The target is a bacterial DUF1844 domain-containing protein.

Target sequence: MDAKEEVLNREKESEENSKKRESENQIPPLKMSFSLFISSLGMQALMHLGEIVNPLTNKKEQDLKQAKQTIDILEILEQKTKGNLDKDEEQMLKNLLYEVMMKYVEKNK

Starting nanobody, numbered sequentially along the chain rather than by an antibody scheme: QVQLVESGGGLVQPGRSLRLSCAASGYFLGLYDVAWYRQAPGKQRELVASISFRGSTNYADSVKGRFTISRDNGKNTVYLQMNSLKPEDTAVYYCNVPGFDYWGQGTQVTVSS

The two are predicted to dock like this:
């Protein structure tokens, strides 16, 4: 695909060219991938563990029940995808699970 | 929803400092390598600094000793601390996860007396 053109297609976009307050940038949004999907769940778990600031409130908030639910989802995904991930995906999921599980134990003592 | 946004640029005098921020929303940036690039008018975009997900850093020769890349996973943000700025550092600065086909608008840094 046209990456340098990637951030721009001119026929339609140039004609409606609405305000750009809404960051109507010409760059396409990130494509969803297994890596991004896992990373988004990781962010949710870490936010519920109080490890990442909640961007809506600008505060670290803890909800261990929700953290556990998200961790359980990640564990289910690890089990159901076994044998079907490439090396980078497998390592990423493993590292993420280790970190969130360790933090959960640490906070749930 | 999934974004990576640069901020912190500005107009400064030579010798001064700025800190740029690269903040992710919608996913945990700590799982990825992150790099800062810059593009001056009429020039190609060039790598400035990178930080691996494990924390290992690398720098372009032109900025070694003056720039420091760092990571704060609690804020889901990667920083570029730019000290001893020179007019040659004037550029739009972009952060990017290598392999992502996504570039933001960048943040302008102008170093002028």
């Amino acid at each position: 695909m046209d990456a340098k053109e990637e951030v721009l297609n001119r026929e339609k976009e140039s004609e409606e060219n609405s305000k750009k307050r809404e960051s109507e940038n010409q760059i396409p949004p990130l494509k969803m991938s297994f890596s991004l999907f896992i990373s988004s769940l990781g962010m949710q778990a870490l936010m519920h563990l109080g490890e990442i600031v909640n961007p809506l409130t600008n505060k670290k908030e803890q909800d261990l029940k929700q953290a556990k639910q998200t961790i359980d989802i990640l564990e289910i995904l690890e089990q159901k995808t076994k044998g079907n991930l490439d090396k980078d995906e497998e390592q990423m999921l493993k590292n993420l699970l280790y970190e969130v599980m360790m933090k959960y134990v640490e906070k749930n003592k | 929803q999934v974004q990576l946004v640069e901020s912190g640029g500005g107009l400064v005098q030579p010798g001064r400092s700025l800190r740029l921020s690269c903040a992710a929303s919608g996913y945990f940036l700590g799982l990825y390598d992150v790099a800062w690039y810059r593009q001056a008018p009429g020039k190609q975009r060039e790598l400035v600094a990178s930080i691996s997900f494990r924390g290992s850093t690398n720098y372009a020769d032109s900025v070694k000793g003056r720039f420091t890349i760092s990571r704060d996973n609690g804020k889901n943000t990667v920083y570029l601390q730019m000290n001893s700025l020179k007019p040659e550092d004037t550029a739009v600065y972009y952060c990017n996860v290598p392999g992502f086909d996504y570039w933001g608008q960048g943040t302008q840094v102008t170093v002028s007396s």

All structures and binding effects described here come from computation, and none has been measured.

What does Leu31Phe+Tyr32Phe, in the binder's CDR1, do to the starting design?

Result: The mutant is predicted to diminish binding sharply and has no reliable pose, so the starting design remains the reference, the best so far. Leu31 lies against target Ser39, Met92 and Leu96, while Tyr32 hydrogen-bonds to target Ser35. A ring at 31 may be too bulky, but its effect cannot be separated from losing the hydroxyl at 32.

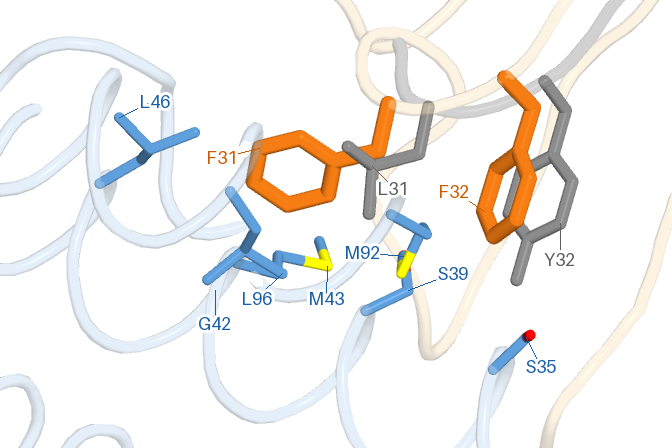
Leu31Phe+Tyr32Phe near target Ser35, Ser39, Met92 and Leu96, with old side chains gray, new ones orange and target residues blue. These views use one predicted model apiece and draw its polar contacts as dashes; the text follows the consensus of the predictions, so the two can differ.

How does Gly26Phe+Tyr27Met+Leu31Arg+Asp101Tyr, spanning CDR1 and CDR3, fare?

Result: It is computed to be highly unfavorable and is dropped, with no dependable pose. The mutant removes a like-charge pairing between Asp101 and target Glu6. However, it also takes Tyr27's ring away from target Leu30, Leu36 and Ser39, enlarges Gly26 beside target Met43, and puts a charge at the largely nonpolar site of Leu31. Any of these could be costly.

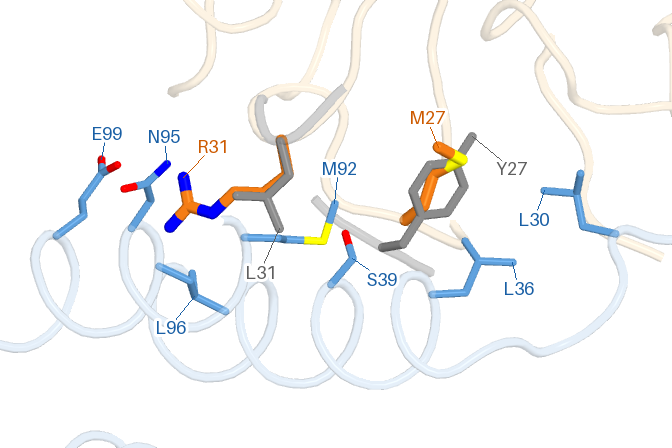
Leu31Arg and Tyr27Met laid onto the reference pose, near target Leu30, Leu36, Met92 and Leu96.

What follows from Tyr32Asn+Phe100Leu, in CDR1 and CDR3?

Result: The pair is expected to hurt binding badly, and the reference stands. No credible pose emerges. In the reference, Tyr32 rests on target Ser39 and Met92, and Phe100 on target Leu30 and Leu36. Small, polar asparagine probably cannot replace a ring's packing, though the swaps are not separated.

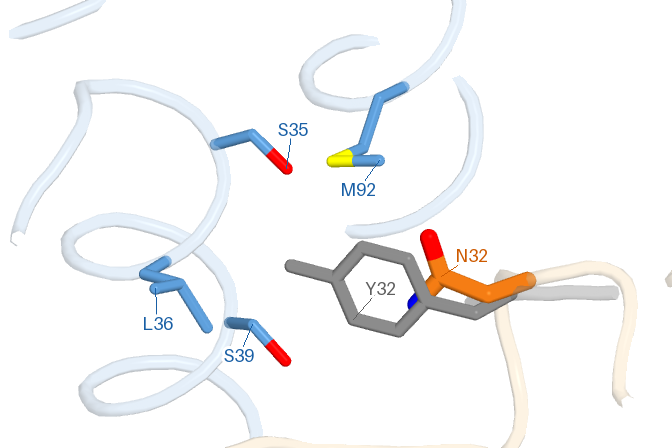
Tyr32Asn laid onto the reference pose, near target Ser35, Ser39 and Met92.

What is the effect of Phe28Tyr+Tyr32Phe+Gly99Glu+Phe100Val, across the same loops?

Result: This mutant is predicted to boost binding and becomes the reference. The pose shifts. Tyr28 retains phenylalanine's packing on target Met43, Leu46 and Ile52 and its backbone-to-backbone bond with Ser39, and adds a hydrogen bond to target Glu99. Phe32 gives up bonding to target Ser35 but still packs there. The binder's new Glu99 only grazes the target, and Val100 keeps target Leu36 while losing Leu30. The hydroxyl at 28 is a plausible contributor, though no swap is isolated.

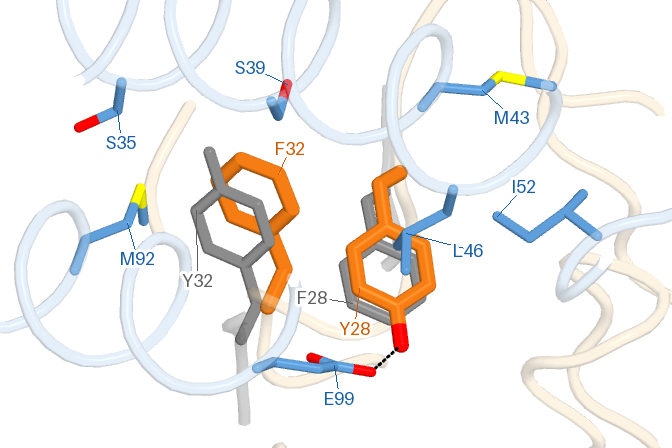
Phe28Tyr and Tyr32Phe with target Ser39, Met43, Leu46, Ile52, Met92 and Glu99.

What happens with Tyr28Ile+Phe32Asn in CDR1?

Result: The swaps are predicted to destabilize the complex severely and are discarded. The mutant cannot be placed with confidence. It lacks both the ring on target Met43, Leu46 and Ile52 and the ring on target Met92, which suggests that at least one is important.

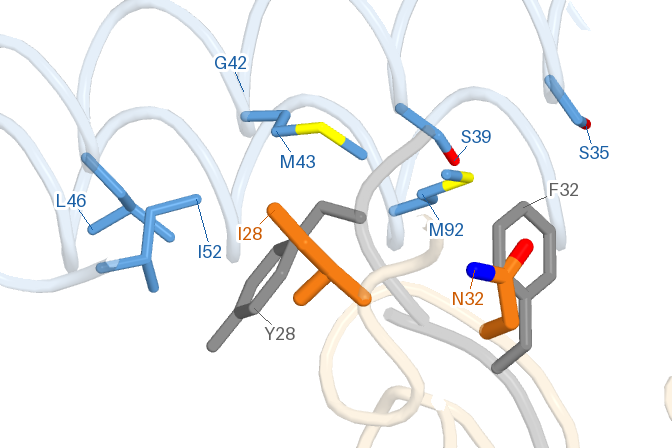
Tyr28Ile+Phe32Asn near target Met43, Leu46, Ile52 and Met92.

How does Tyr28Leu+Phe32Glu compare with the reference?

Result: It is computed to be strongly unfavorable, again without a trustworthy pose, and is set aside. Leucine cannot make Tyr28's hydrogen bond to target Glu99, and glutamate brings a charge to where Phe32 covers target Met92. Burying an unpaired charge is generally expensive.

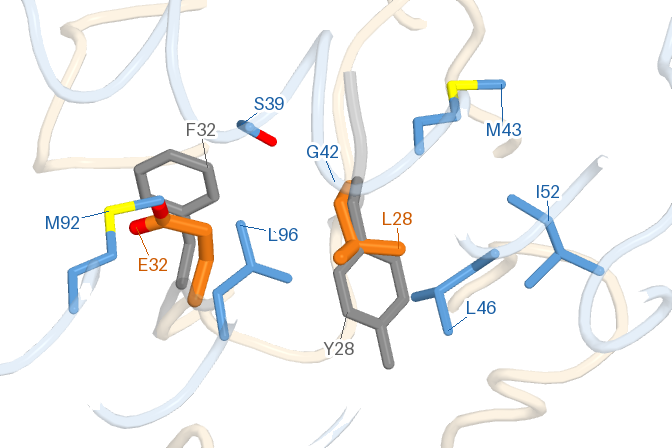
Tyr28Leu+Phe32Glu near target Met43, Leu46, Ile52 and Met92.

What comes of Arg54Gly+Val100Ile, in CDR2 and CDR3?

Result: Predicted binding is essentially unchanged, so the reference stays. Position 54 makes no lasting contact with either side chain, and isoleucine sits against target Leu36 just as valine does.

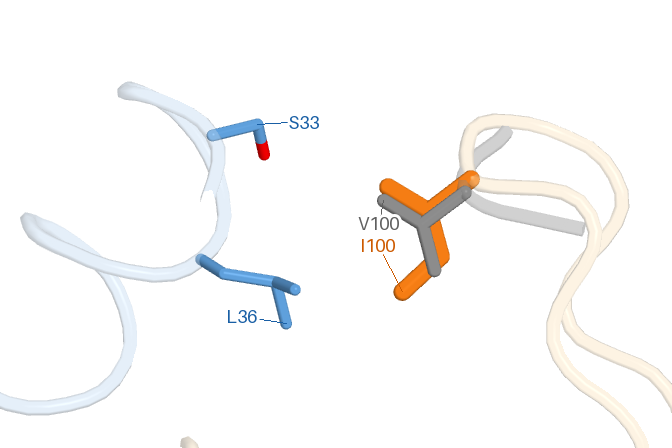
Val100Ile beside target Ser33 and Leu36.

What does Phe53Tyr+Tyr102Asp, also in CDR2 and CDR3, do?

Result: The pair is expected to help binding, and both swaps are carried forward. Position 53 only brushes target Asn95, before and after. Asp102 gives up tyrosine's packing on target Leu30, while the pose shifts and framework Val2 reaches target Leu36. The swapped residues' own contacts do not explain the gain, which may come from the repositioning.

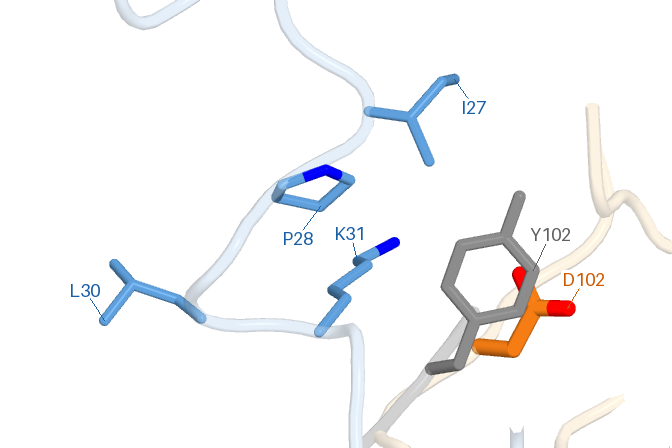
Tyr102Asp near target Ile27, Pro28, Leu30 and Lys31.

How does Glu99Lys+Val100Ile, within CDR3, fare?

Result: It is predicted to stabilize the complex and takes over as the reference. In the previous reference, the binder's Glu99 hydrogen-bonds to target Ser35. After another shift in pose, Lys99 instead forms a salt bridge with target Asp88, and Ile100 maintains the packing on target Leu36. Since Val100Ile made little difference alongside Arg54Gly, the charge reversal is the likelier cause.

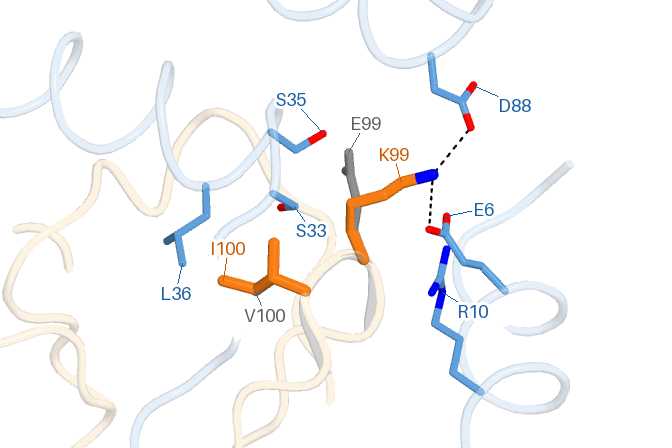
Glu99Lys+Val100Ile near target Ser35, Leu36 and Asp88, with the old binder laid onto the new pose.

What is the effect of Leu31Ala+Phe32His in CDR1?

Result: The mutant is computed to be favorable and is adopted as the reference. Ala31 still touches target Met92 and Leu96 but leaves Ser39. His32 no longer packs on target Ser35, yet keeps a ring against Met92 and adds a hydrogen bond to Ser39. Nearby, Tyr27 gains contact with target Ser40 and Tyr28 with target Leu96. A smaller side chain beside a polar ring may let the loop settle closer.

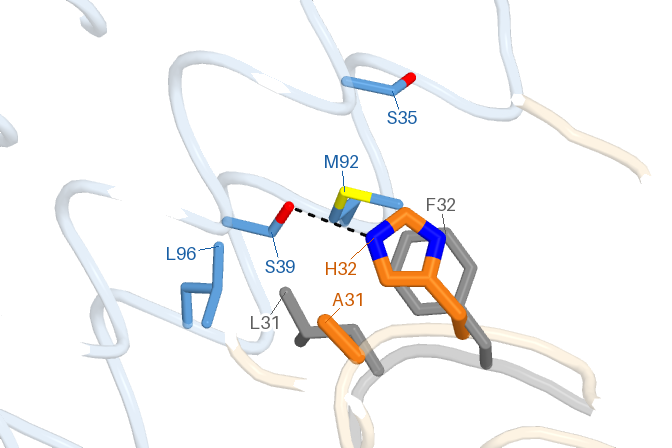
Leu31Ala+Phe32His with target Ser35, Ser39, Met92 and Leu96.

What happens with Tyr27His+Ile100Val, in CDR1 and CDR3?

Result: Binding is predicted to diminish greatly, and neither swap is kept. His27 holds on to target Leu36 and Ser39 but loses Ser40, although Tyr28 gains a backbone hydrogen bond to Ser39. Val100 still meets target Leu36 and served in earlier references, so the smaller, more polar ring at 27 is the main suspect. The modest contact changes hardly account for so large a drop.

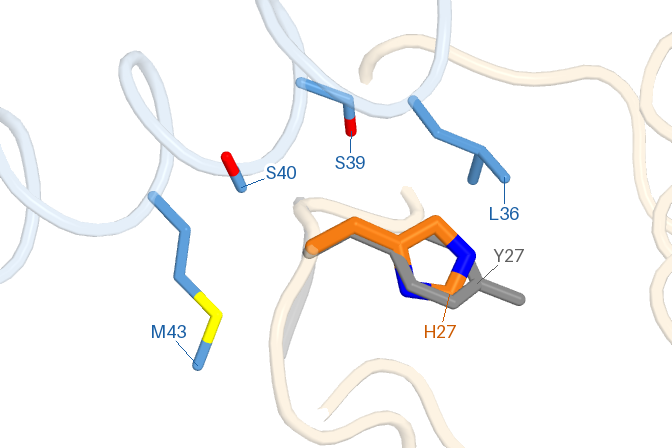
Tyr27His beside target Leu36, Ser39, Ser40 and Met43.

How does Tyr28Leu+His32Phe, in CDR1, compare?

Result: It is expected to hurt binding, and the reference is retained. Leu28 preserves the backbone bond to target Ser39 and the packing on Met43 and Leu46, but no longer reaches target Ile52, Leu96 or Glu99. Phe32 packs without bonding to Ser39. Val2 also loses target Leu36, and Ala31 loses target Leu96. Both swaps remove a hydrogen bond, so both may contribute.

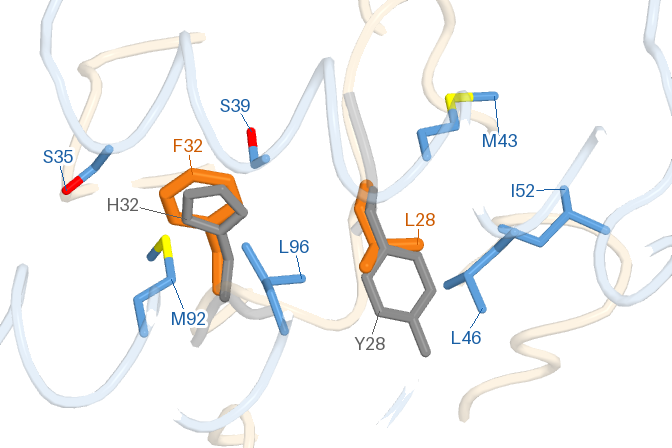
Tyr28Leu+His32Phe with target Ser39, Met43, Leu46, Ile52 and Met92.

What follows from Tyr28Leu+Ala31Gly in that loop?

Result: This pair is predicted to destabilize the complex drastically and is rejected, with no convincing pose. Besides losing Tyr28's reach, the mutant lacks the alanine methyl group that touches target Met92 and Leu96. Glycine may also make the loop too flexible.

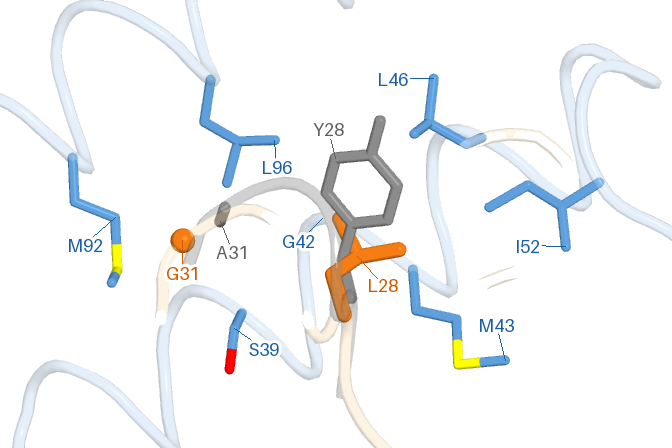
Tyr28Leu+Ala31Gly near target Met43, Ile52, Met92 and Leu96.

What does Gly26Met+Ile100Trp, in CDR1 and CDR3, do?

Result: It is computed to be very unfavorable, leaving the reference in place. Met26, like glycine, only skims target Ser40 and Met43. Trp100 extends beyond target Leu36 to Leu30 and Ser35, and binder Gln3 and Tyr28 gain contacts too. Yet Val2 loses target Leu36, Tyr27 loses target Ser40 and Ala31 loses target Met92. The added bulk may pry neighboring contacts apart.

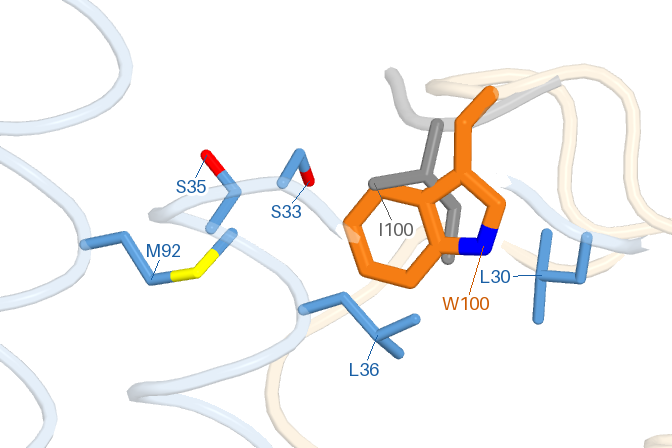
Ile100Trp among target Leu30, Ser35 and Leu36.

What comes of Ala31Leu+His32Phe+Lys99Gln+Asp102Tyr, across CDR1 and CDR3?

Result: The mutant is expected to hurt binding substantially and is not kept. Leu31 regains target Ser39, and Tyr102 lies on target Leu30, as Asp102 does in the current reference. But Phe32 cannot hydrogen-bond to Ser39, and neutral Gln99 loses the salt bridge to target Asp88. Packing by Tyr27, Tyr28 and Ile100 also thins. The missing polar contacts probably matter, though their shares are unknown.

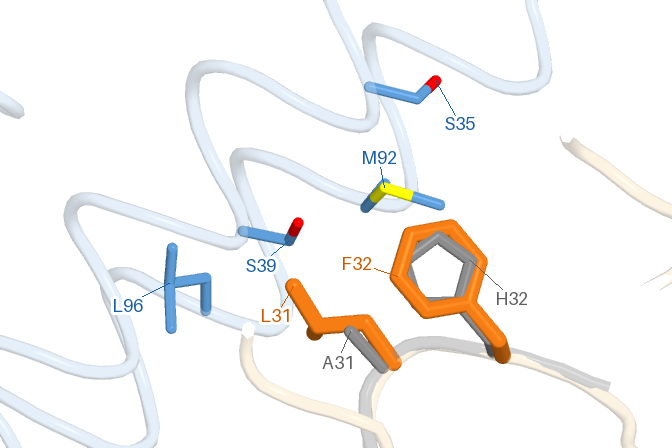
Ala31Leu and His32Phe with target Ser35, Ser39, Met92 and Leu96.

How does Tyr28Leu+Asp102Tyr, in CDR1 and CDR3, fare?

Result: The swaps are predicted to diminish binding steeply, and the reference holds. Leu28 again falls short of target Ile52, Leu96 and Glu99, while position 102 still touches target Leu30. The pose shifts and Ala31 loses target Leu96. Every mutant with leucine or isoleucine at 28 fares worse, which points to a need for the ring, although each carries another swap.

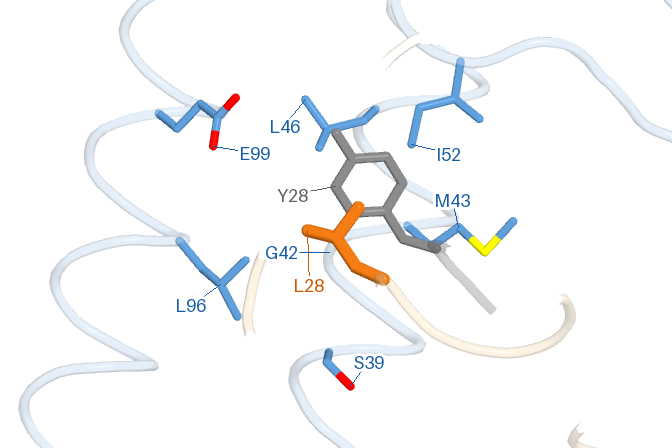
Tyr28Leu near target Met43, Leu46, Ile52, Leu96 and Glu99.

The best design overall is the reference established by Leu31Ala+Phe32His. It has a confidently modelled interface and is predicted to bind far better than the start, from which it differs by Phe28Tyr+Leu31Ala+Tyr32His+Phe53Tyr+Gly99Lys+Phe100Ile+Tyr102Asp.

Final sequence: QVQLVESGGGLVQPGRSLRLSCAASGYYLGAHDVAWYRQAPGKQRELVASISYRGSTNYADSVKGRFTISRDNGKNTVYLQMNSLKPEDTAVYYCNVPKIDDWGQGTQVTVSS

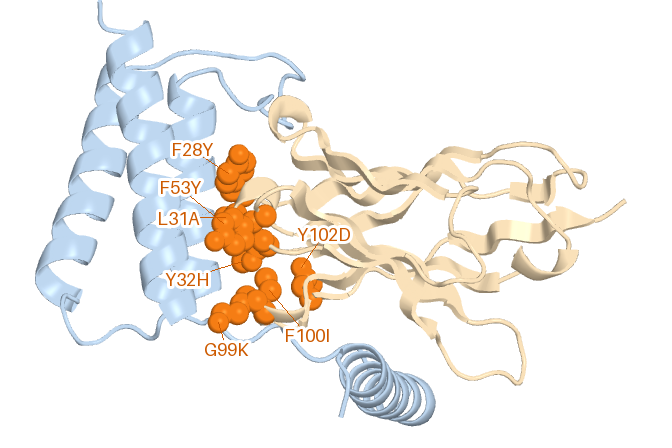
The final complex, with the target pale blue, the binder pale orange and the side chains that differ from the start as orange spheres.

For this target, the predictions favor an interface centered on CDR1. They prefer tyrosine at binder position 27, against target Leu36, Ser39 and Ser40, and tyrosine at 28, covering target Met43, Leu46, Ile52 and Leu96 while bonding to Glu99. Beside target Met92, they favor alanine at 31 paired with a ring at 32, preferably histidine, which can bond to target Ser39.

In CDR3, they favor lysine at 99 opposite target Asp88, a medium-sized branched side chain at 100 against target Leu36, and aspartate over tyrosine at 102. The unchanged framework adds modelled support: Val2 meets target Leu30 and Leu36, Gly74 bonds to the backbone of target Val53, and Tyr37, Arg45, Leu47 and Trp103 line the target helix from Glu11 to Ser18.

The predictions disfavor designs that lose the ring at 28 or 32, replace Tyr27, enlarge Gly26, put glycine, arginine or phenylalanine at 31, or place tryptophan at 100. Because the swaps always come in groups, these preferences are inferences from combinations.